User: On the endosialidase from Eubacteriales, the binder covers a surface built mostly of strands, with a few loop residues at its edges. It offers lysines and an arginine, two glutamates set among greasy and aromatic side chains, and a polar stretch of serines and asparagine. The binder is a nanobody.
Target sequence: MSVVKELIRTDQDGTISFGNYELTKKTKLTDYEFKGDLYKIKTYNEITRLEKNDNLLYESVPGTAVTELDVNDTKVSYKISGNGNVSVTMGMQDDTEYRVVIDGVVAGHIKTSMGGKLSFSVELTEGKEAAVEIDVVG
Starting nanobody: QVQLQESGGGLVQAGGSLRLSCVASGRISSDDPFVWFRQAPGKERKFVAAITDGVGTAAESVKGRFTISRDNAKNTVHLQMNSLKPEDTAVYYCHSIDFDDWDEYWGKGTQVTVSS

In silico complex, binder last:
């Protein structure tokens, strides 16, 4: 279990961690710089949303904490925690099919909507993390 | 300015069904999440179900019994509640957040009472 009390941080391996679903009030941090990009985090118990250069990267309803976010051209991976089941939306490439794997189980092959949004549900239990992996299908 | 109005609550016997509606007035983006919460007397408000980008998620306690859906043309969100139990008795609130403005909107609630 690992909420990100500073709202967003970069870890030694170059991954990003963000989100604090334990907060009862809307909380944000803007202009967080990493590798030439600007991040904005908005988080509390009802939502967690991370934007990169003003574009959606990650959103959950209800709020979550995410650790070890690693994004490259063909794969996204992270760990996610929260108080219960959540709806997750990722900002991905338009009109692209992705395979979503949660804790080693294929959740689906999903083609992004207009605007590159990829949405799926994650079943979370308090005190446990789930591993999410998203790959371009090719 | 956005206003949310719930409807469809009432008294129902255990095992029955109700369909709640939430109509938004004003400008809400089709991309903003809509959430149903409920609050039983003397209890904290609890998450019931959310819909974002057409994908609905329900709390484990109501999964398989409650289904959330959205009609963007009518700016309306529905909560279909089946196999109702006395523990589902609560005031049900519609909630949305405009993520661009970071503004929260709440309805006034609709009472659902499930008799044994």
């Amino acid at each position: 279990m690992s909420v990100v009390k500073e709202l967003i941080r970069t870890d030694q391996d170059g991954t990003i961690s963000f989100g604090n679903y334990e907060l009862t009030k809307k909380t944000k941090l803007t202009d967080y710089e990493f590798k030439g990009d600007l991040y904005k985090i908005k988080t509390y118990n009802e939502i967690t949303r991370l934007e990169k250069n003003d574009n959606l990267l990650y959103e959950s309803v209800p709020g979550t904490a995410v650790t070890e976010l690693d994004v490259n051209d063909t794969k996204v991976s992270y760990k996610i925690s929260g108080n219960g089941n959540v709806s997750v939306t990722m900002g991905m490439q338009d009109d692209t099919e992705y395979r979503v794997v949660i804790d080693g189980v294929v959740a689906g092959h999903i083609k992004t909507s207009m605007g590159g949004k990829l949405s799926f549900s994650v079943e979370l239990t308090e005190g446990k993390e789930a591993a999410v992996e998203i790959d371009v299908v090719g | 300015q956005v206003q949310l109005q719930e409807s469809g609550g009432g008294l129902v016997q255990a095992g029955g069904s109700l369909r709640l509606s939430c109509v938004a007035s004003g400008r809400i983006s089709s991309d903003d999440p809509f959430v149903w919460f409920r609050q039983a007397p003397g209890k904290e408000r609890k998450f019931v179900a959310a819909i974002t980008d057409g994908v609905g998620t329900a709390a484990e306690s109501v999964k398989g019994r409650f289904t959330i859906s959205r009609d963007n043309a009518k700016n309306t969100v529905h909560l279909q509640m089946n196999s109702l139990k006395p523990e589902d008795t609560a005031v049900y609130y519609c909630h949305s957040i405009d993520f661009d403005d970071w503004d929260e909107y709440w309805g006034k609630g609709t009472q659902v009472t499930v008799s044994s």
How does the starting design sit there, and what kind of evidence is this?

Expert: The reported binding changes come from a computational model, as do the structures; none has been observed in an experiment. In the starting model, the nanobody's CDR3 lies over target residues Lys26, Lys42, Tyr44, Ile47 and Arg49. CDR2 covers Asn85 to Ser87 and Ser119 to Ser121, while CDR1 reaches Val61 and Lys117. This design is the first incumbent.

User: Trp102 sits in CDR3. What does Trp102 to Ala do?

Expert: The mutant is predicted to bind more weakly, so the incumbent stays. Trp102 lies against target Lys26, Lys42, Tyr44 and Ile47, and its backbone hydrogen-bonds to Lys26. With Ala the model settles on no clear placement. Probably the small methyl group cannot replace the broad aromatic surface.

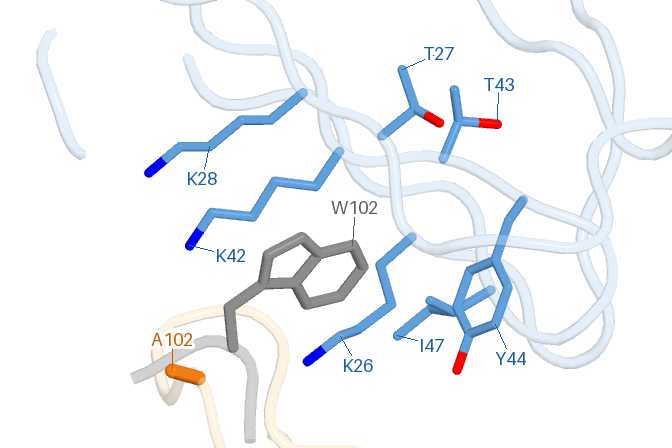
Trp102 to Ala, laid onto the earlier design's pose, near target Lys26, Lys42, Tyr44 and Ile47; old side chain gray, new one orange, target residues blue. These views use one predicted model apiece and draw its polar contacts as dashes; some don't hold up in repeat predictions, and the text doesn't count them.

User: And a triple mutant: Thr57 to Gln in CDR2, with Phe99 to Asp and Trp102 to Lys in CDR3?

Expert: It ranks far lower than the incumbent, which is kept. Thr57 touches target Asn85, Val86 and Ser87 and hydrogen-bonds to Ser121; Phe99 covers Ile47 and Arg49. None of the three new residues is placed reliably. One likely problem is Lys102, which puts positive charge where Trp102 met Lys26 and Lys42, but the three effects cannot be separated.

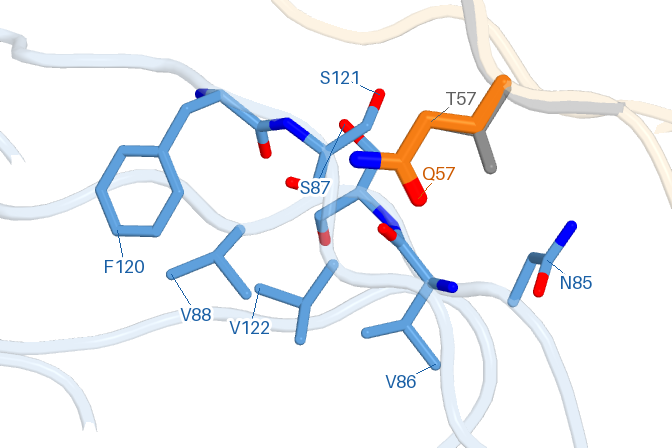
Thr57 to Gln, laid onto the earlier design's pose, near target Asn85, Val86, Ser87 and Ser121.

User: Asp103 to Glu, also in CDR3?

Expert: This substitution is predicted to be tolerated, with no real change, and the incumbent remains. Asp103 only grazes target Lys26, and so does Glu103. The charge is the same and the contact slight, which probably explains the flat result.

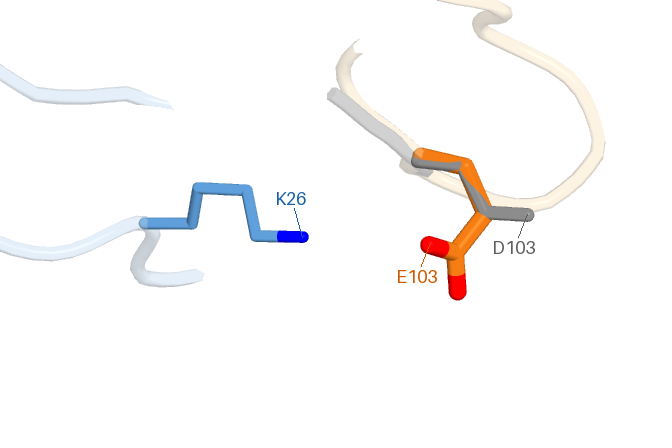
Asp103 to Glu beside target Lys26.

User: What about Asp31 to Trp and Val35 to Tyr in CDR1, together with Glu104 to Leu in CDR3?

Expert: The combination is predicted to be highly damaging, so it is dropped. Asp31 forms a salt bridge with target Lys117, Val35 makes slight contact with Val61, and Glu104 hydrogen-bonds to Tyr44 and lies along Lys26, though close to Glu46. The mutant's contacts are unresolved. Removing two acids that face lysines is a plausible cause, but Tyr35 may contribute too.

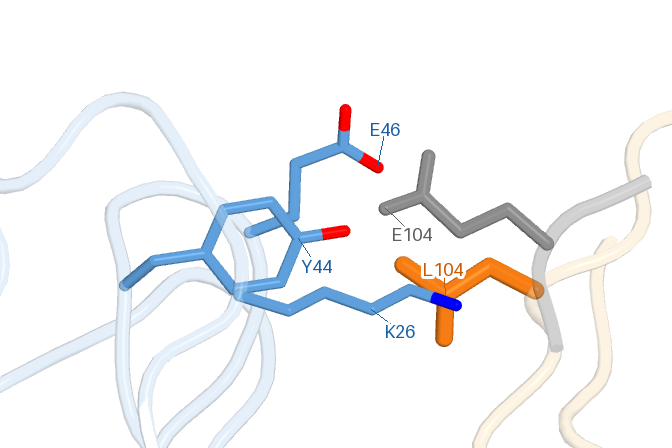
Glu104 to Leu near target Lys26, Tyr44 and Glu46.

User: Thr52 to Val and Val55 to Ile in CDR2, with Trp102 to Phe in CDR3?

Expert: The trio scores below the incumbent, which stands. Thr52 makes only light contacts, including with target Val61 and Ser87, while Val55 rests on Ser119 and Phe120. Trp102 holds its patch around Lys26 and Tyr44. The new side chains have no dependable placement, so the contacts do not show which substitution hurts.

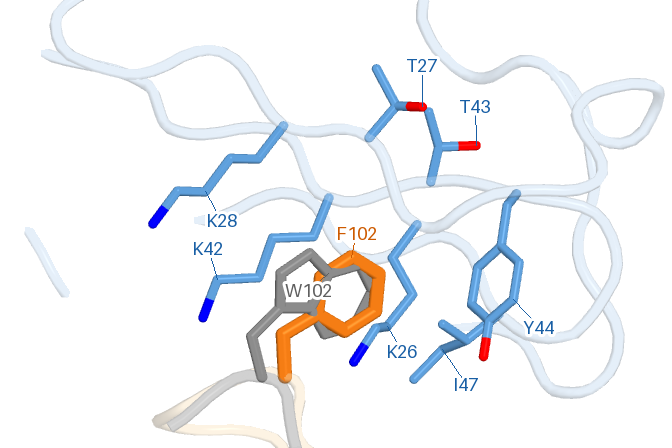
Trp102 to Phe near target Lys26, Lys42, Tyr44 and Ile47.

User: Three more in or beside the CDR2 strand: Ala50 to Pro, Ala58 to Gly and Ala59 to Tyr?

Expert: The modelled interaction gets much weaker, and the incumbent is retained. Ala50 rests on target Val61, the backbone of Ala58 hydrogen-bonds to Asn85, and Ala59 just reaches Asn85. No reliable arrangement replaces these contacts. Rigid proline and flexible glycine may both disturb the backbone, though Tyr59 also adds bulk.

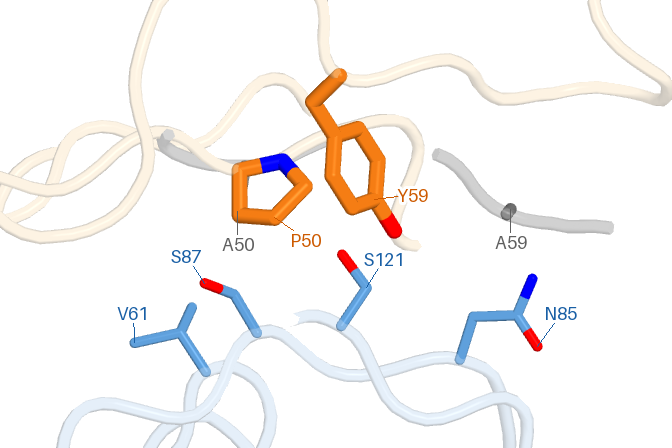
Ala59 to Tyr and Ala50 to Pro, laid onto the earlier design's pose, near target Val61, Asn85 and Ser87.

User: Asp31 to Tyr in CDR1, with Ala50 to Arg and Asp53 to Asn in CDR2?

Expert: This mutant ranks far below the incumbent and is not carried forward. Asp31 pairs with target Lys117; Asp53 also touches Lys117 and hydrogen-bonds to Ser119. The model gives no firm replacement contacts. Two negative charges vanish beside a lysine, a likely cost, while Arg50 puts a large charged side chain where Ala50 met Val61. The shares of blame are unknown.

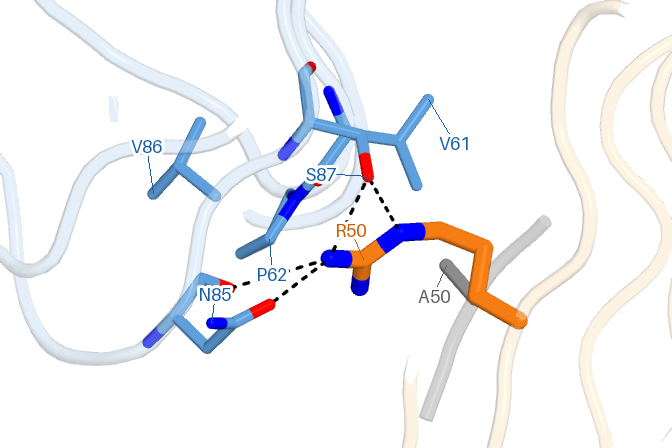
Ala50 to Arg near target Val61, Asn85 and Ser87.

User: Phe99 to Asp in CDR3, by itself?

Expert: It is predicted to bind more weakly than the incumbent, which holds its place. Phe99 covers target Ile47 and Arg49, with a backbone hydrogen bond to Lys42. Asp99 keeps that bond and gains a salt bridge with Arg49, but leaves Ile47. The new pairing evidently does not pay its way; perhaps another negative charge is unwelcome in a loop already rich in acids.

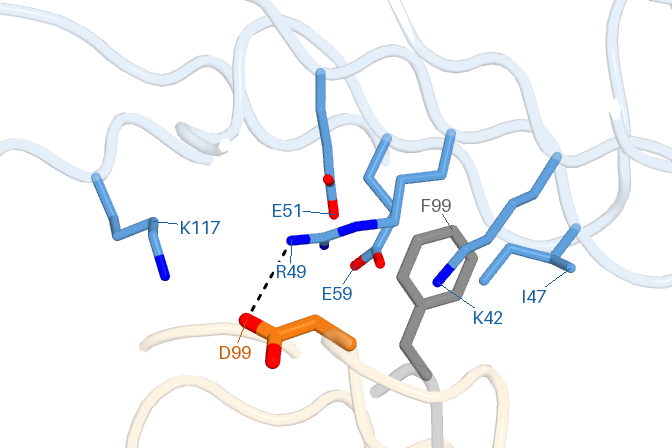
Phe99 to Asp near target Lys42, Ile47 and Arg49.

User: The same Phe99 to Asp, now with Asp103 to Trp and Glu104 to Ile?

Expert: The combination is predicted to be severely damaging, and the incumbent stays. Asp103 hardly meets target Lys26, whereas Glu104 lies along it and hydrogen-bonds to Tyr44. The altered loop has no trustworthy placement. Ile104 cannot supply the lost charge or hydrogen bond, a plausible part of the penalty, but Trp103 is not tested separately.

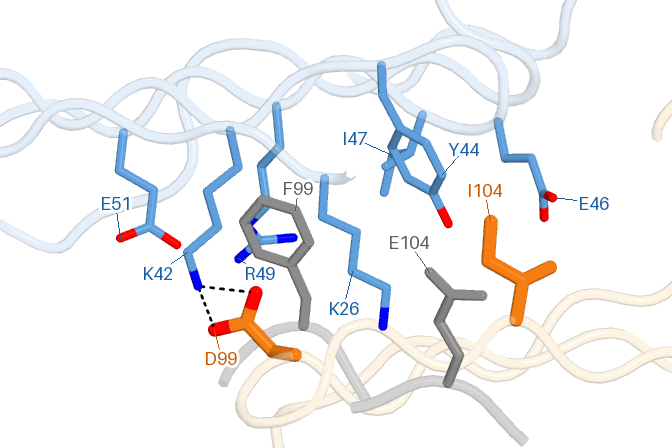
Phe99 to Asp and Glu104 to Ile near target Lys26, Lys42, Tyr44, Glu46 and Arg49.

User: Back in CDR2, Thr57 to Leu alone?

Expert: This single substitution is predicted to weaken binding greatly, leaving the incumbent unchanged. Thr57 sits against target Asn85, Val86 and Ser87 and hydrogen-bonds to Ser121. Leu57 has no settled pose. It is larger than threonine and cannot make that side-chain hydrogen bond; the excess size is a reasonable suspect.

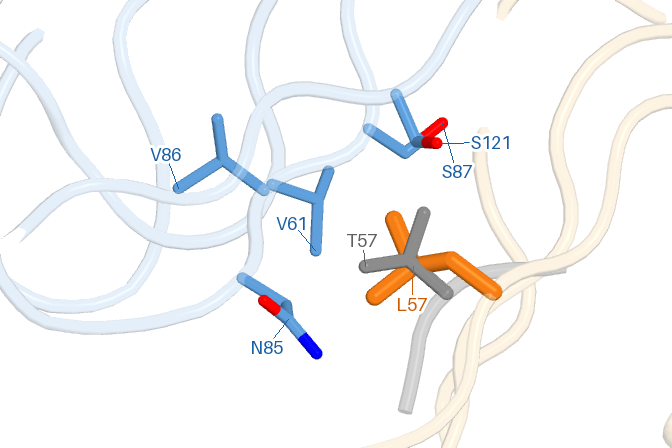
Thr57 to Leu near target Asn85, Val86, Ser87 and Ser121.

User: Asp53 to Gln and Thr57 to His in CDR2, plus Glu104 to Val in CDR3?

Expert: The modelled interaction again becomes far weaker, and the incumbent survives. Asp53 meets target Lys117 and Ser119, Thr57 fills its place by Val86, and Glu104 serves Lys26 and Tyr44. All three replacements are poorly defined. Losing acids near both lysines and adding a bulkier ring at 57 could each contribute.

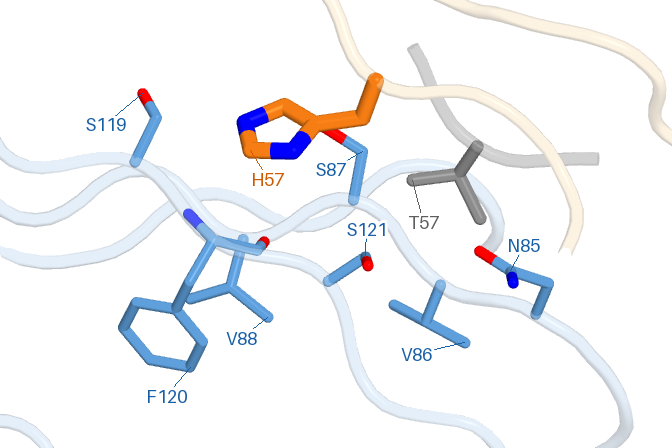
Thr57 to His near target Asn85, Val86, Ser87 and Ser121.

User: Phe99 to Pro in CDR3?

Expert: This mutant ranks far higher and becomes the incumbent. Pro99 retains the backbone hydrogen bond to target Lys42 and contact with Arg49, while giving up Ile47. Asp99 also leaves Ile47, so losing that contact cannot be what decides between them. Proline adds no charge and is rigid, which may suit the loop. Elsewhere, Val55 gains a backbone hydrogen bond to Ser87, while Thr57 loses its bond to Ser121.

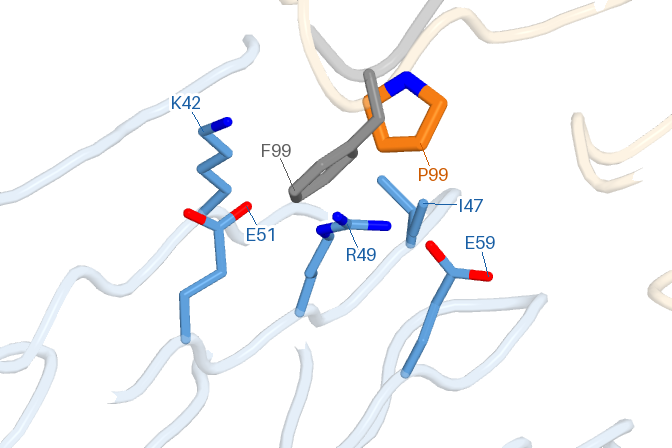
Phe99 to Pro near target Lys42, Ile47 and Arg49.

User: On that background, Thr57 to Val in CDR2, with Asp100 to Glu and Trp102 to Phe in CDR3?

Expert: The trio is predicted to bind more tightly and is the new incumbent. Val57 touches target Asn85, Val86, Ser87 and Ser121, more than Thr57 did. Glu100 keeps the salt bridge with Arg49 and adds a backbone hydrogen bond to Lys42. Phe102 preserves the backbone bond to Lys26 and still covers Tyr44 and Ile47. A compact, nonpolar residue at 57 may help beside Val86, but no single substitution can claim the gain.

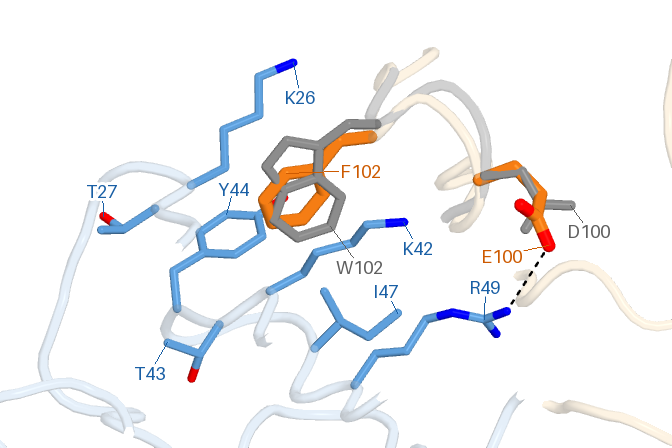
Trp102 to Phe and Asp100 to Glu near target Lys26, Thr27, Lys42, Tyr44 and Arg49.

User: His95 to Phe, at the start of CDR3?

Expert: It scores level with the incumbent, which is kept. His95 touches target Glu46 and hydrogen-bonds to it; Phe95 keeps the contact without the bond. Neighbouring loop residues shift slightly, with Ile97 now reaching Tyr44. Those small contacts may offset the lost bond.

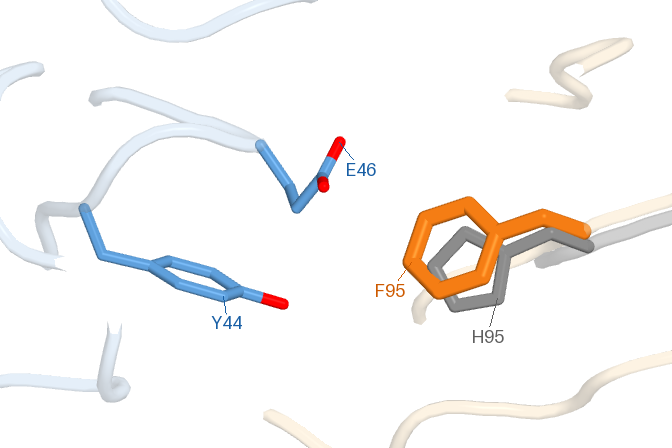
His95 to Phe near target Tyr44 and Glu46.

User: Asp32 to Asn in CDR1, with Thr52 to Val and Gly56 to Thr in CDR2?

Expert: The mutant ranks higher and takes over as incumbent. Val52 stays against target Val61 and now also rests on Ser87, though Thr52's hydrogen bond to Ser87 is gone. Thr56 only brushes Ser121, and residue 32 has no steady target contact before or after. A nonpolar side chain beside Val61 is a sensible partial reason, but the gain belongs to the set.

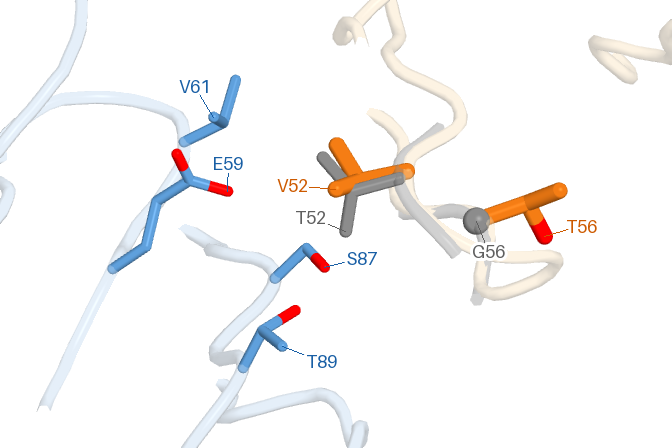
Thr52 to Val and Gly56 to Thr near target Glu59, Val61 and Ser87.

User: And Asp103 to Glu on this newer background?

Expert: The substitution is predicted to be neutral, so the incumbent remains. Glu103, like Asp103, makes only marginal contact with target Lys26. Keeping the charge at a lightly used position again seems to matter little.

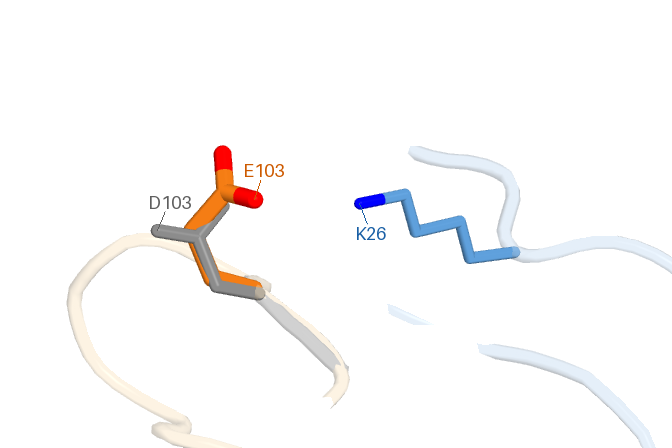
Asp103 to Glu beside target Lys26.

User: Which design is best overall, and what does this target want from a binder?

Expert: The best is the incumbent carrying Asn32, Val52, Thr56, Val57, Pro99, Glu100 and Phe102, predicted to bind far more tightly than the start.
Final nanobody: QVQLQESGGGLVQAGGSLRLSCVASGRISSDNPFVWFRQAPGKERKFVAAIVDGVTVAAESVKGRFTISRDNAKNTVHLQMNSLKPEDTAVYYCHSIDPEDFDEYWGKGTQVTVSS

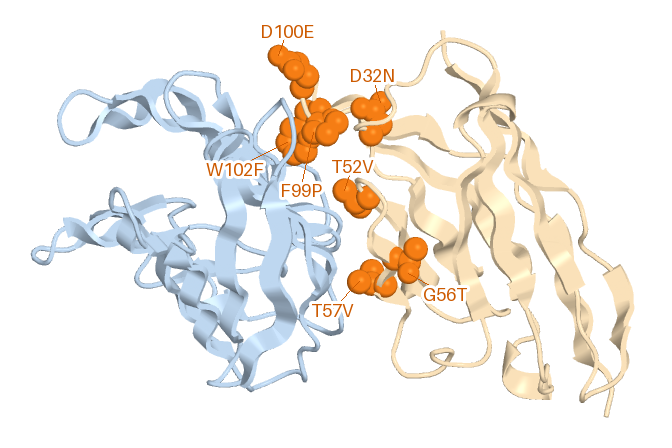
The whole final complex, target pale blue and nanobody pale orange, with side chains that differ from the start as orange spheres.

User: So what should a designer take from it?

Expert: The predictions favor an aromatic residue at binder position 102, over target Lys26, Lys42 and Tyr44. Ala alone is damaging there; Phe appears in both a losing and a winning combination, so its value may depend on context. At 99, uncharged, rigid Pro is preferred to Phe, and Asp is best avoided despite its pairing with Arg49. An acid at 100 can face Arg49, though Glu's advantage over Asp is not isolated.

In CDR2, position 57 seems to want something compact beside Val86 and Ser87: Val succeeds in a combination, while Leu fails alone. Val52 suits the final design near Val61, but its own contribution is unproven. Keeping Asp31 and Asp53 near Lys117, and Glu104 near Lys26 and Tyr44, is the cautious choice, since every combination replacing any of them is predicted to be much weaker. Position 95 accepts His or Phe, and 103 accepts Asp or Glu.